Mutating a minibinder against baculoviral IAP repeat-containing protein 5

The starting design is an 85-residue minibinder that lays its fourth strand and its helix against a largely helical surface of the target, baculoviral IAP repeat-containing protein 5.

Target sequence: MKVEDIDMTEEEKMFRYNLPEHRLASFNKWPFTSNCTCTPEKMAAAGFYHCPTDQAPDLVKCFVCCKELEGWEPDDDPWKEHESHSASCPFLAHGDSCTMAEFFKTECTRQTIRIMKSAESKIAEFEKFAVDAREELENLVQMNN

Starting design: SSELIKEEEVEVENKNGKKYRVVIQEYKVKEDGEEYTLFRMRIFEKDGDEVLVVIFSEGFFSEEEKKEIVELMLEAAKELTDVLG

The two are predicted to dock like this:
Amino acid sequence: MKVEDIDMTEEEKMFRYNLPEHRLASFNKWPFTSNCTCTPEKMAAAGFYHCPTDQAPDLVKCFVCCKELEGWEPDDDPWKEHESHSASCPFLAHGDSCTMAEFFKTECTRQTIRIMKSAESKIAEFEKFAVDAREELENLVQMNN
Amino acid sequence: SSELIKEEEVEVENKNGKKYRVVIQEYKVKEDGEEYTLFRMRIFEKDGDEVLVVIFSEGFFSEEEKKEIVELMLEAAKELTDVLG
């Protein structure tokens, strides 16, 4: 295990996915490695990294638009699937070959999506807290009555 | 290890008139015998807490490229502060 893997923050790890070799490295347990078009190399080139779960061993996510895809078949084309499911993703305009200006616009979009998802998650967390707090108060009233 | 090389702070006003402090930092990073530049942006509410930390660039950059990176980070700050509200 490398020292950098131990000390990296989550944001630094996500930033490293701008490098296709780091996205490629995430596919070490990918089920389609030969006789297929959805190879790790093509998945990484299409902007995906592998983020499997027990229930979805082929789950991938785009590092820019955060689109999650699963249920892959051997003849699927990763780039076409990305276009089909997230056509507005700025990664699709240039892939890994981009000008500095294109790179920064893509990073700004990635950060915008991150901010929006964080706000949605905080709203959901607040709503859950409010429901749990109401239930706890109701339980205490019932016990004291 | 990392070393802070340069830091600039600017005030950015978003489309709603809210003011943010934007700090742009250039680091020299040494890792496994390699040395590279890292640019980080930190955004604070004017009299408040840090609300965003972003790594924007890692690599080997000329001085002209570093100037372009800072300009692009400032353009991004205007967009991101609009999103932050």

The binder's helix follows a mostly nonpolar stretch of the target, with Ile69, Leu72 and Met73 gathered around target Phe104, and Val83 and Leu84 reaching target Ile115. Alongside, the fourth strand touches the same stretch and target Phe15, while binder Glu31 and Glu58 form salt bridges with target Arg16.

Every structure here, and every gain, loss or lack of change in binding, is computed rather than measured. Each mutant is built on the running best, initially the starting design, and compared with it.

1. How does Leu72Trp/Glu79Ile rate as a change to binding? Result: Harmful, most likely. In the starting design, binder Leu72 rests against target Met100, Ala101 and Phe104, and binder Glu79 against target Cys108. The mutant cannot be placed reliably on the target. Tryptophan may be too bulky for the leucine's space, but either mutation could be responsible.

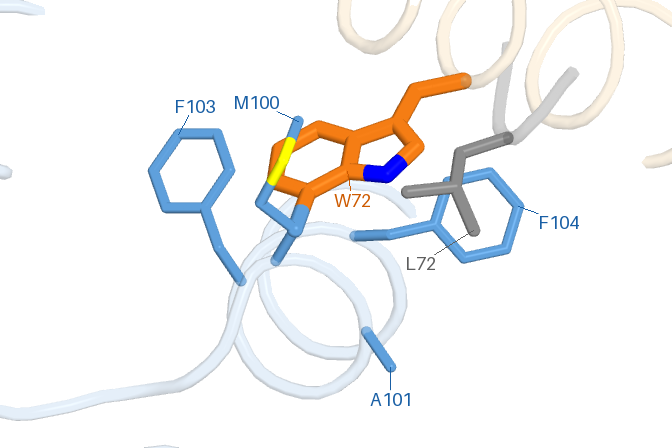
Leu72Trp beside target Met100, Ala101, Phe103 and Phe104, with the old side chain gray, the new one orange and target residues blue. Here and below, any dashes link polar atoms that lie close in one sampled model; only those that persist from model to model count as bonds in the text.

2. How does Leu52Ala stack up against the running best? Result: Far behind it in predicted binding. Binder Leu52, on the fourth strand, leans on target Ile115, and with alanine there no convincing complex emerges. A methyl group probably cannot supply the same nonpolar packing, whether against the target or within the binder.

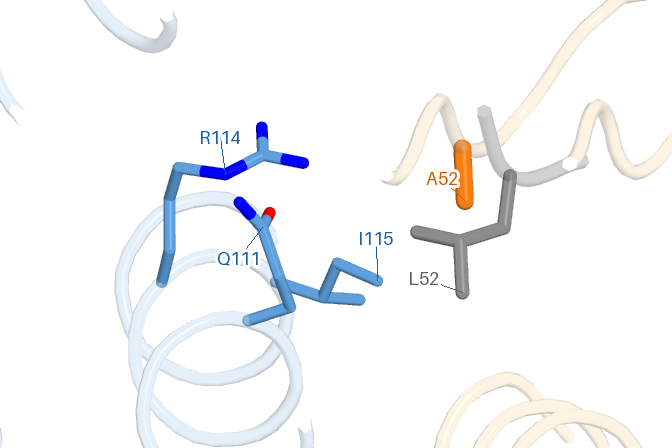
Leu52Ala with target Gln111, Arg114 and Ile115.

3. Should Leu52Ile/Val83Gly be a priority to make? Result: No, predicted binding falls sharply. Both original residues touch target Ile115, and the valine also meets target Thr112 and Met116. The mutant has no dependable binding position. Glycine removes a side chain and tends to loosen helices, while isoleucine changes the strand's packing shape, so both may contribute.

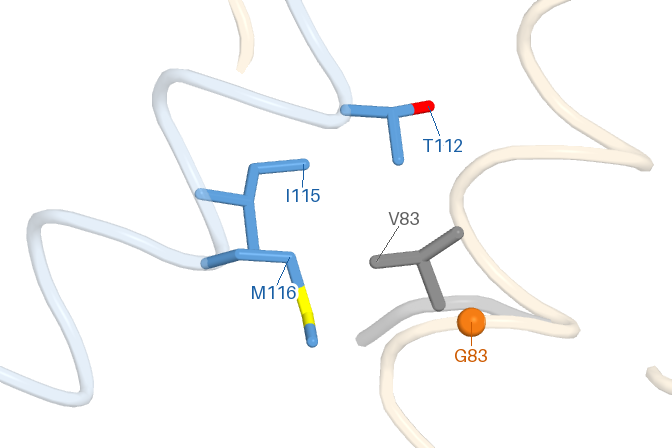
Val83Gly, overlaid on the earlier design's pose, with target Thr112, Ile115 and Met116.

4. What is the verdict on Ile69Arg/Val83Arg? Result: Unfavorable, with weaker binding expected. Binder Ile69 covers target Met100 and Phe104, while binder Val83 meets the patch around target Ile115. How the mutant would sit is uncertain. Long, charged arginines plausibly suit these greasy surfaces poorly, though neither is tested alone.

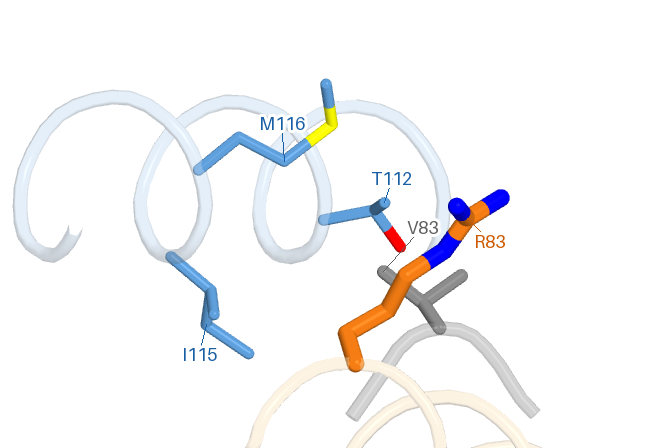
Val83Arg with target Thr112, Ile115 and Met116.

5. Is Asp32Met expected to keep, gain or lose binding? Result: Likely to keep it. Position 32 lies in a binder loop and makes no lasting contact with the target as either aspartate or methionine, which probably explains the indifference. The starting design remains the running best.

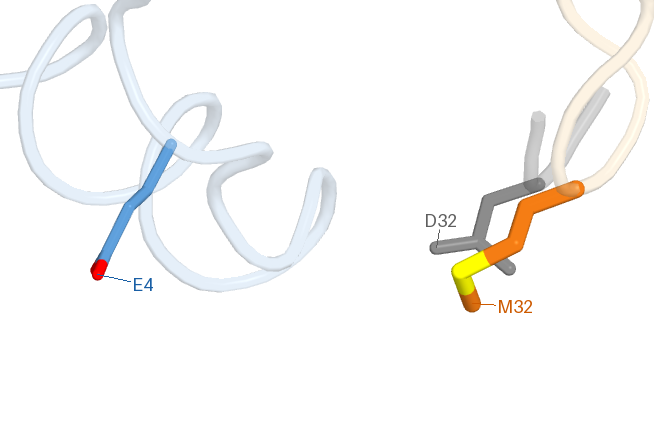
Asp32Met with target Glu4.

6. Is Val53Leu/Val54Asn tolerated without loss of affinity? Result: Yes, and predicted affinity even improves. On the fourth strand, Val53 only grazes target Arg114, whereas Leu53 also brushes target Gln111 and Ile115. Position 54 trades packing against target Gln111 for a backbone hydrogen bond to it. The binder shifts, and its Ile55 leaves target Glu12 and gains target Phe104, Glu107 and Gln111. Binder Tyr36 loses its hydrogen bond to target Arg16, and binder Leu52 parts from target Ile115. The reseated strand may outweigh these losses, and both mutations are carried forward.

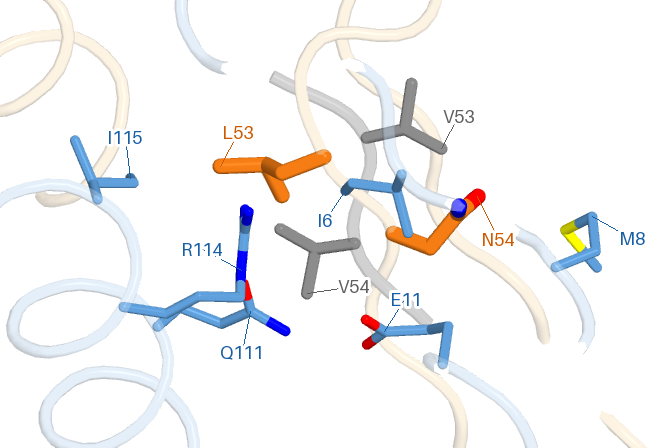
Val53Leu/Val54Asn with target Ile6, Met8, Glu11, Gln111, Arg114 and Ile115.

7. How does Glu50His rate as a change to binding? Result: Neutral, most likely. Neither side chain holds steadily to the target from this binder loop. Binder Ile55 loses its contact with target Gln111 at no evident cost, and the mutation is not kept.

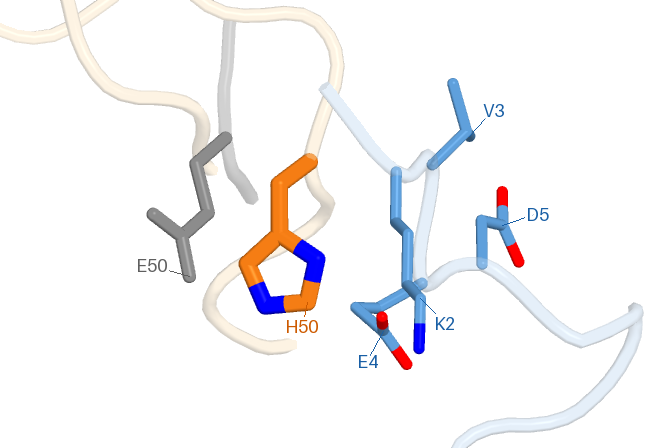
Glu50His with target Lys2, Val3, Glu4 and Asp5.

8. How does Glu68Leu compare with the running best? Result: Roughly level in modelled binding. Glutamate and leucine both lie against target Met100 from the binder's helix. The glutamate's carbon stem may already provide what this contact needs, and Glu68 stays.

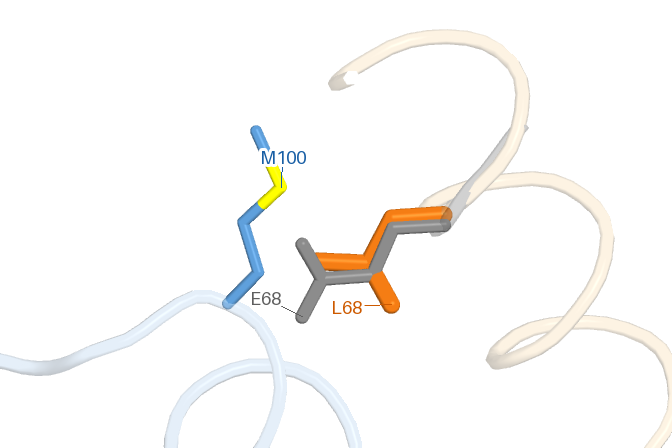
Glu68Leu with target Met100.

9. Does Leu38Tyr deserve priority? Result: Not particularly, as predicted binding is about the same. On the binder's third strand, neither residue makes a persistent target contact. The binder shifts and its Ile55 slips off target Gln111, apparently with little consequence. Leu38 is retained.

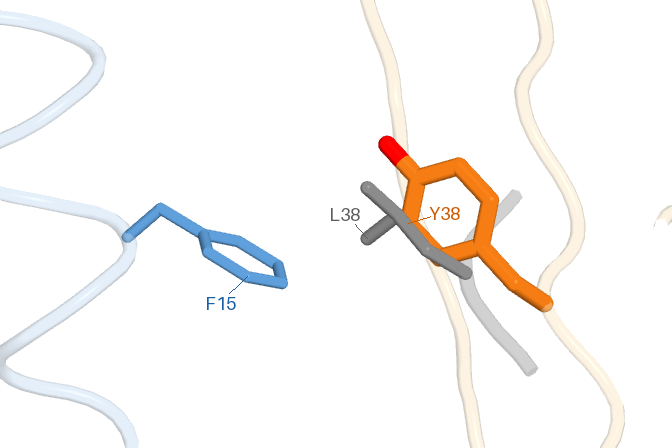
Leu38Tyr with target Phe15.

10. What is the binding verdict on Ile69Phe/Val83Lys? Result: Unfavorable, with much weaker binding predicted. In the running best, Ile69 sits on target Met100 and Phe104, and Val83 on target Thr112 and Ile115. The mutant finds no clear seat. A rigid ring might crowd the first site, and a charge might be unwelcome at the second.

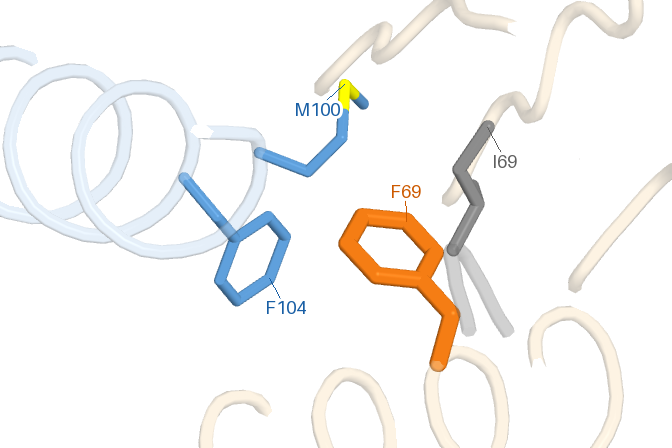
Ile69Phe with target Met100 and Phe104.

11. Should Ile55Gly keep, gain or lose binding? Result: It is expected to lose a great deal. Binder Ile55 reaches from the fourth strand to target Phe104, Glu107 and Gln111, and without it the complex is poorly defined. Glycine removes that packing and makes the strand more flexible, either of which could explain the loss.

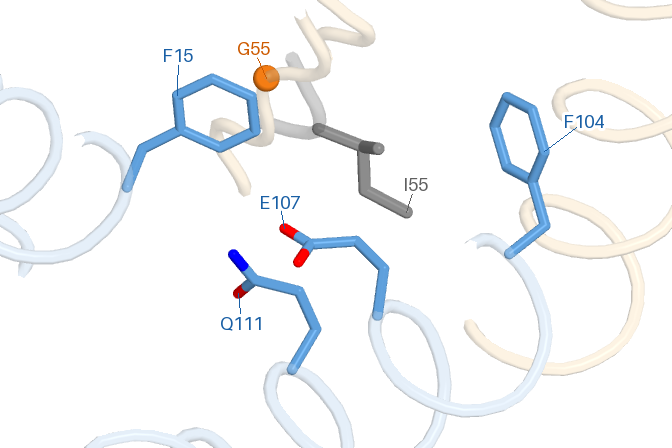
Ile55Gly with target Phe15, Phe104, Glu107 and Gln111.

12. Is Ile55His/Leu84Trp tolerated? Result: No, predicted affinity drops steeply. The mutations replace the isoleucine facing target Phe104 and the helix leucine facing target Ile115, and no trustworthy arrangement results. Histidine may be too polar or tryptophan too large, but their effects cannot be separated.

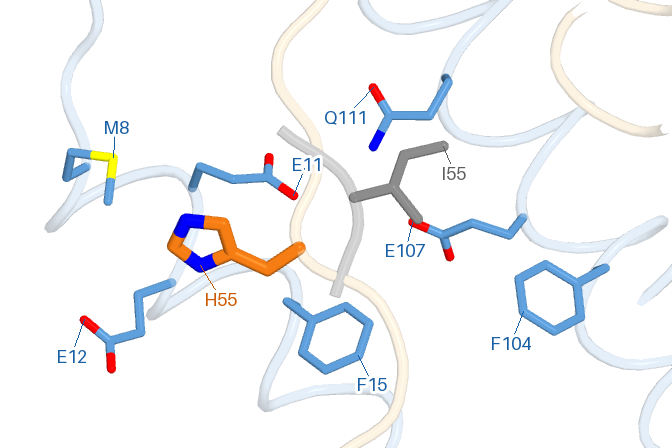
Ile55His with target Met8, Glu11, Glu12, Phe15, Phe104, Glu107 and Gln111.

13. How does Asn54Lys/Glu79Phe rate for binding? Result: Very harmful, by prediction. Binder Asn54 has a backbone hydrogen bond to target Gln111, while binder Glu79 only skims target Cys108. The mutant's placement is unresolved, and these modest contacts do not readily explain so large a loss.

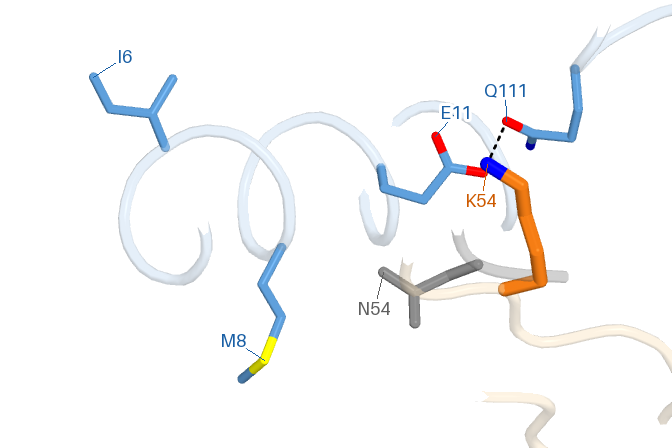
Asn54Lys with target Ile6, Met8, Glu11 and Gln111.

14. Where does Glu68Phe/Leu84Phe stand against the running best? Result: Far behind in computed binding. The original helix residues meet target Met100 and Ile115, respectively, and the mutant does not dock convincingly. Since position 68 accepts leucine, aromatic bulk at one site or both is a likelier cause than the lost charge.

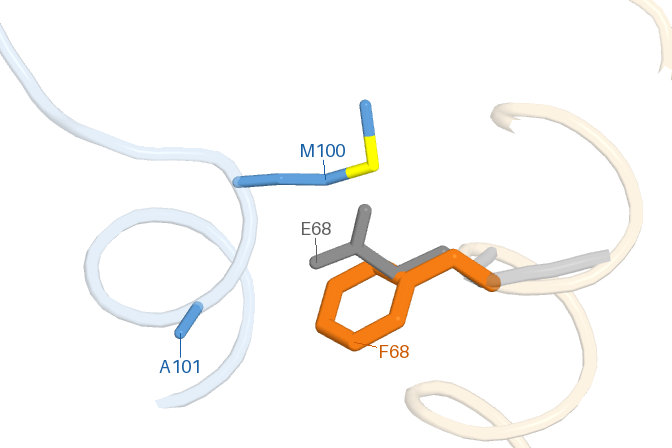
Glu68Phe, overlaid on the earlier design's pose, with target Met100 and Ala101.

15. Should Ala76Met be a priority to make? Result: Yes, predicted binding rises. Binder Ala76 scarcely reaches target Cys108, whereas methionine extends from the helix to lie against target Phe104, Glu107 and Cys108. Its flexible, nonpolar chain seems to fill available space. Binder Leu53 also settles onto target Ile115, although Asn54 loses its backbone hydrogen bond to target Gln111 and Ile55 leaves target Phe104. Met76 joins the running best.

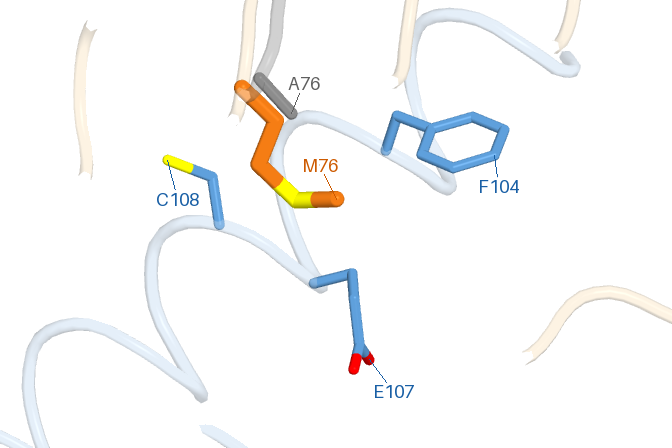
Ala76Met with target Phe104, Glu107 and Cys108.

16. What is the verdict on Ser57Leu/Leu72Met? Result: Favorable, with stronger binding predicted. On the fourth strand, Ser57 touches target Phe104, while Leu57 meets target Phe103. Binder Met72 keeps the leucine's partners, target Met100, Ala101 and Phe104. The binder shifts and engages the target's N-terminal loop: binder Ser2 makes a backbone-to-backbone hydrogen bond with target Glu4 and touches target Ile6, and binder Tyr27 also hydrogen-bonds to that glutamate. Binder Ile55 and Glu65 let go of target Glu107 and Met100, respectively. The added loop contacts may underlie the gain, which neither mutation can claim alone. Both are carried forward.

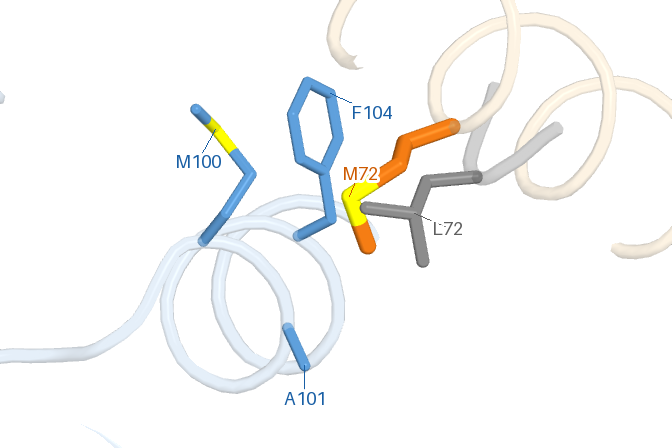
Leu72Met with target Met100, Ala101 and Phe104.

17. Is Ser1Phe/Met72Val expected to keep, gain or lose binding? Result: Likely to lose it, by a wide margin. Binder Phe1 rests on target Val3, which serine hardly touches. Binder Val72, however, keeps only target Phe104 and gives up Met100 and Ala101. Valine's short reach and poorer fit to helices are plausible causes, though it is not tested alone.

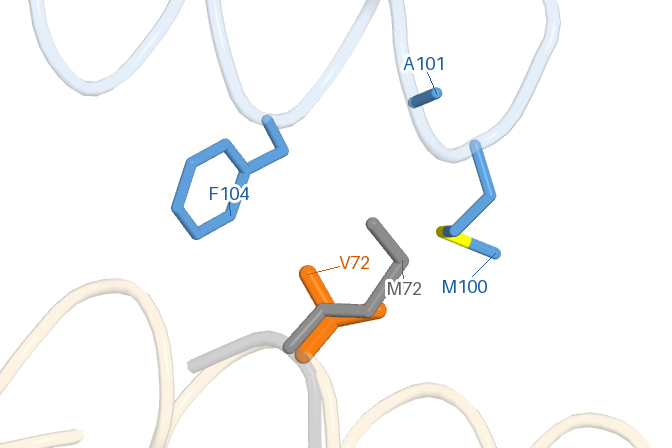
Met72Val with target Met100, Ala101 and Phe104.

18. Is Ser1Met tolerated? Result: Yes, with predicted affinity essentially unchanged. Methionine turns a glancing touch on target Val3 into fuller packing, but a contact at the binder's presumably mobile tip appears to be worth little. The mutation is not kept.

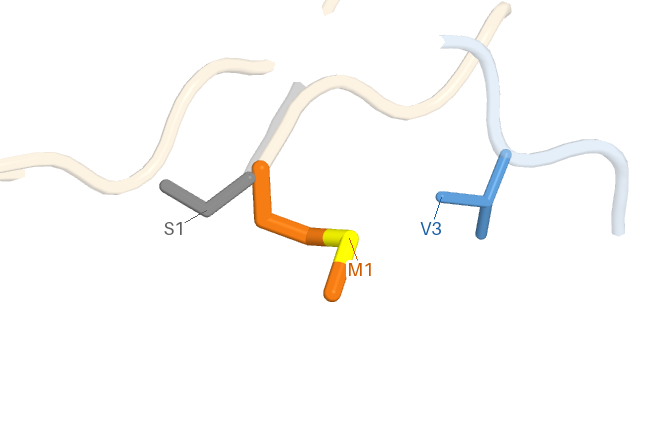
Ser1Met with target Val3.

19. How does Glu68Tyr/Met76Lys rate as a change to binding? Result: Very harmful, according to the prediction. Binder Glu68 lies on target Met100, and binder Met76 on target Phe104, Glu107 and Cys108. The mutant yields no reliable complex. Lysine may bury a charge where methionine fits, even with target Glu107 nearby, and the tyrosine ring may add to the trouble.

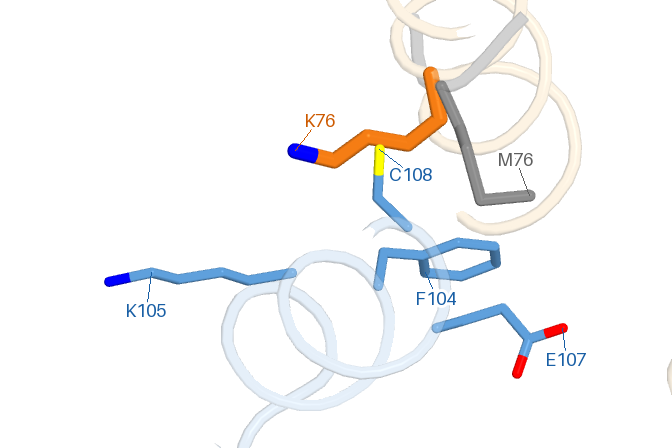
Met76Lys, overlaid on the earlier design's pose, with target Phe104, Lys105, Glu107 and Cys108.

The best design overall is mutant 16, which carries Val53Leu/Val54Asn/Ser57Leu/Leu72Met/Ala76Met. It is predicted to bind far better than the starting design, and its interface is modelled with confidence.

Final design: SSELIKEEEVEVENKNGKKYRVVIQEYKVKEDGEEYTLFRMRIFEKDGDEVLLNIFLEGFFSEEEKKEIVEMMLEMAKELTDVLG

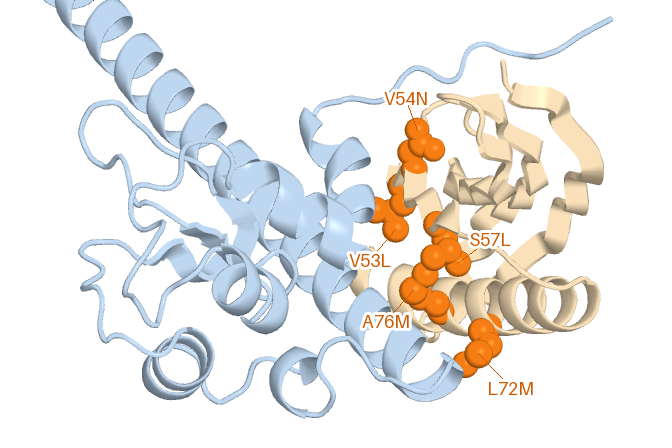
The whole final complex, with the target pale blue, the binder pale orange and side chains that differ from the start as orange spheres.

What does this target want from a binder? The predictions favor a nonpolar helix face running from target Met100 to Ile115. Binder Ile69, Met72, Met73 and Met76 surround target Phe104, and methionine in place of alanine at 76 is the only gain traced to a single mutation. Farther along, binder Leu80 covers target Cys108 and Gln111, while the aliphatic Leu53, Val83 and Leu84 close around target Ile115.

On the fourth strand, the predictions favor keeping substantial aliphatic side chains at Leu52 and Ile55. In the final model, binder Phe56 lies against target Ile6, Met8, Glu12 and Phe15, and binder Leu57 against target Phe103. Polar contacts complete the interface: binder Asn54 hydrogen-bonds to target Glu12, binder Glu58 pairs with target Arg16 and His22, and binder Ser2, Tyr27 and Arg40 hold target Glu4.

The predictions argue most directly against trimming Leu52 or Ile55. On the less certain evidence of paired mutations, they also disfavor positive charges at binder positions 69, 76 and 83, aromatic rings along the helix's contact face, and shorter side chains at 72 and 83. The single mutations tried at binder positions 1, 32, 38, 50 and 68 offer no predicted advantage.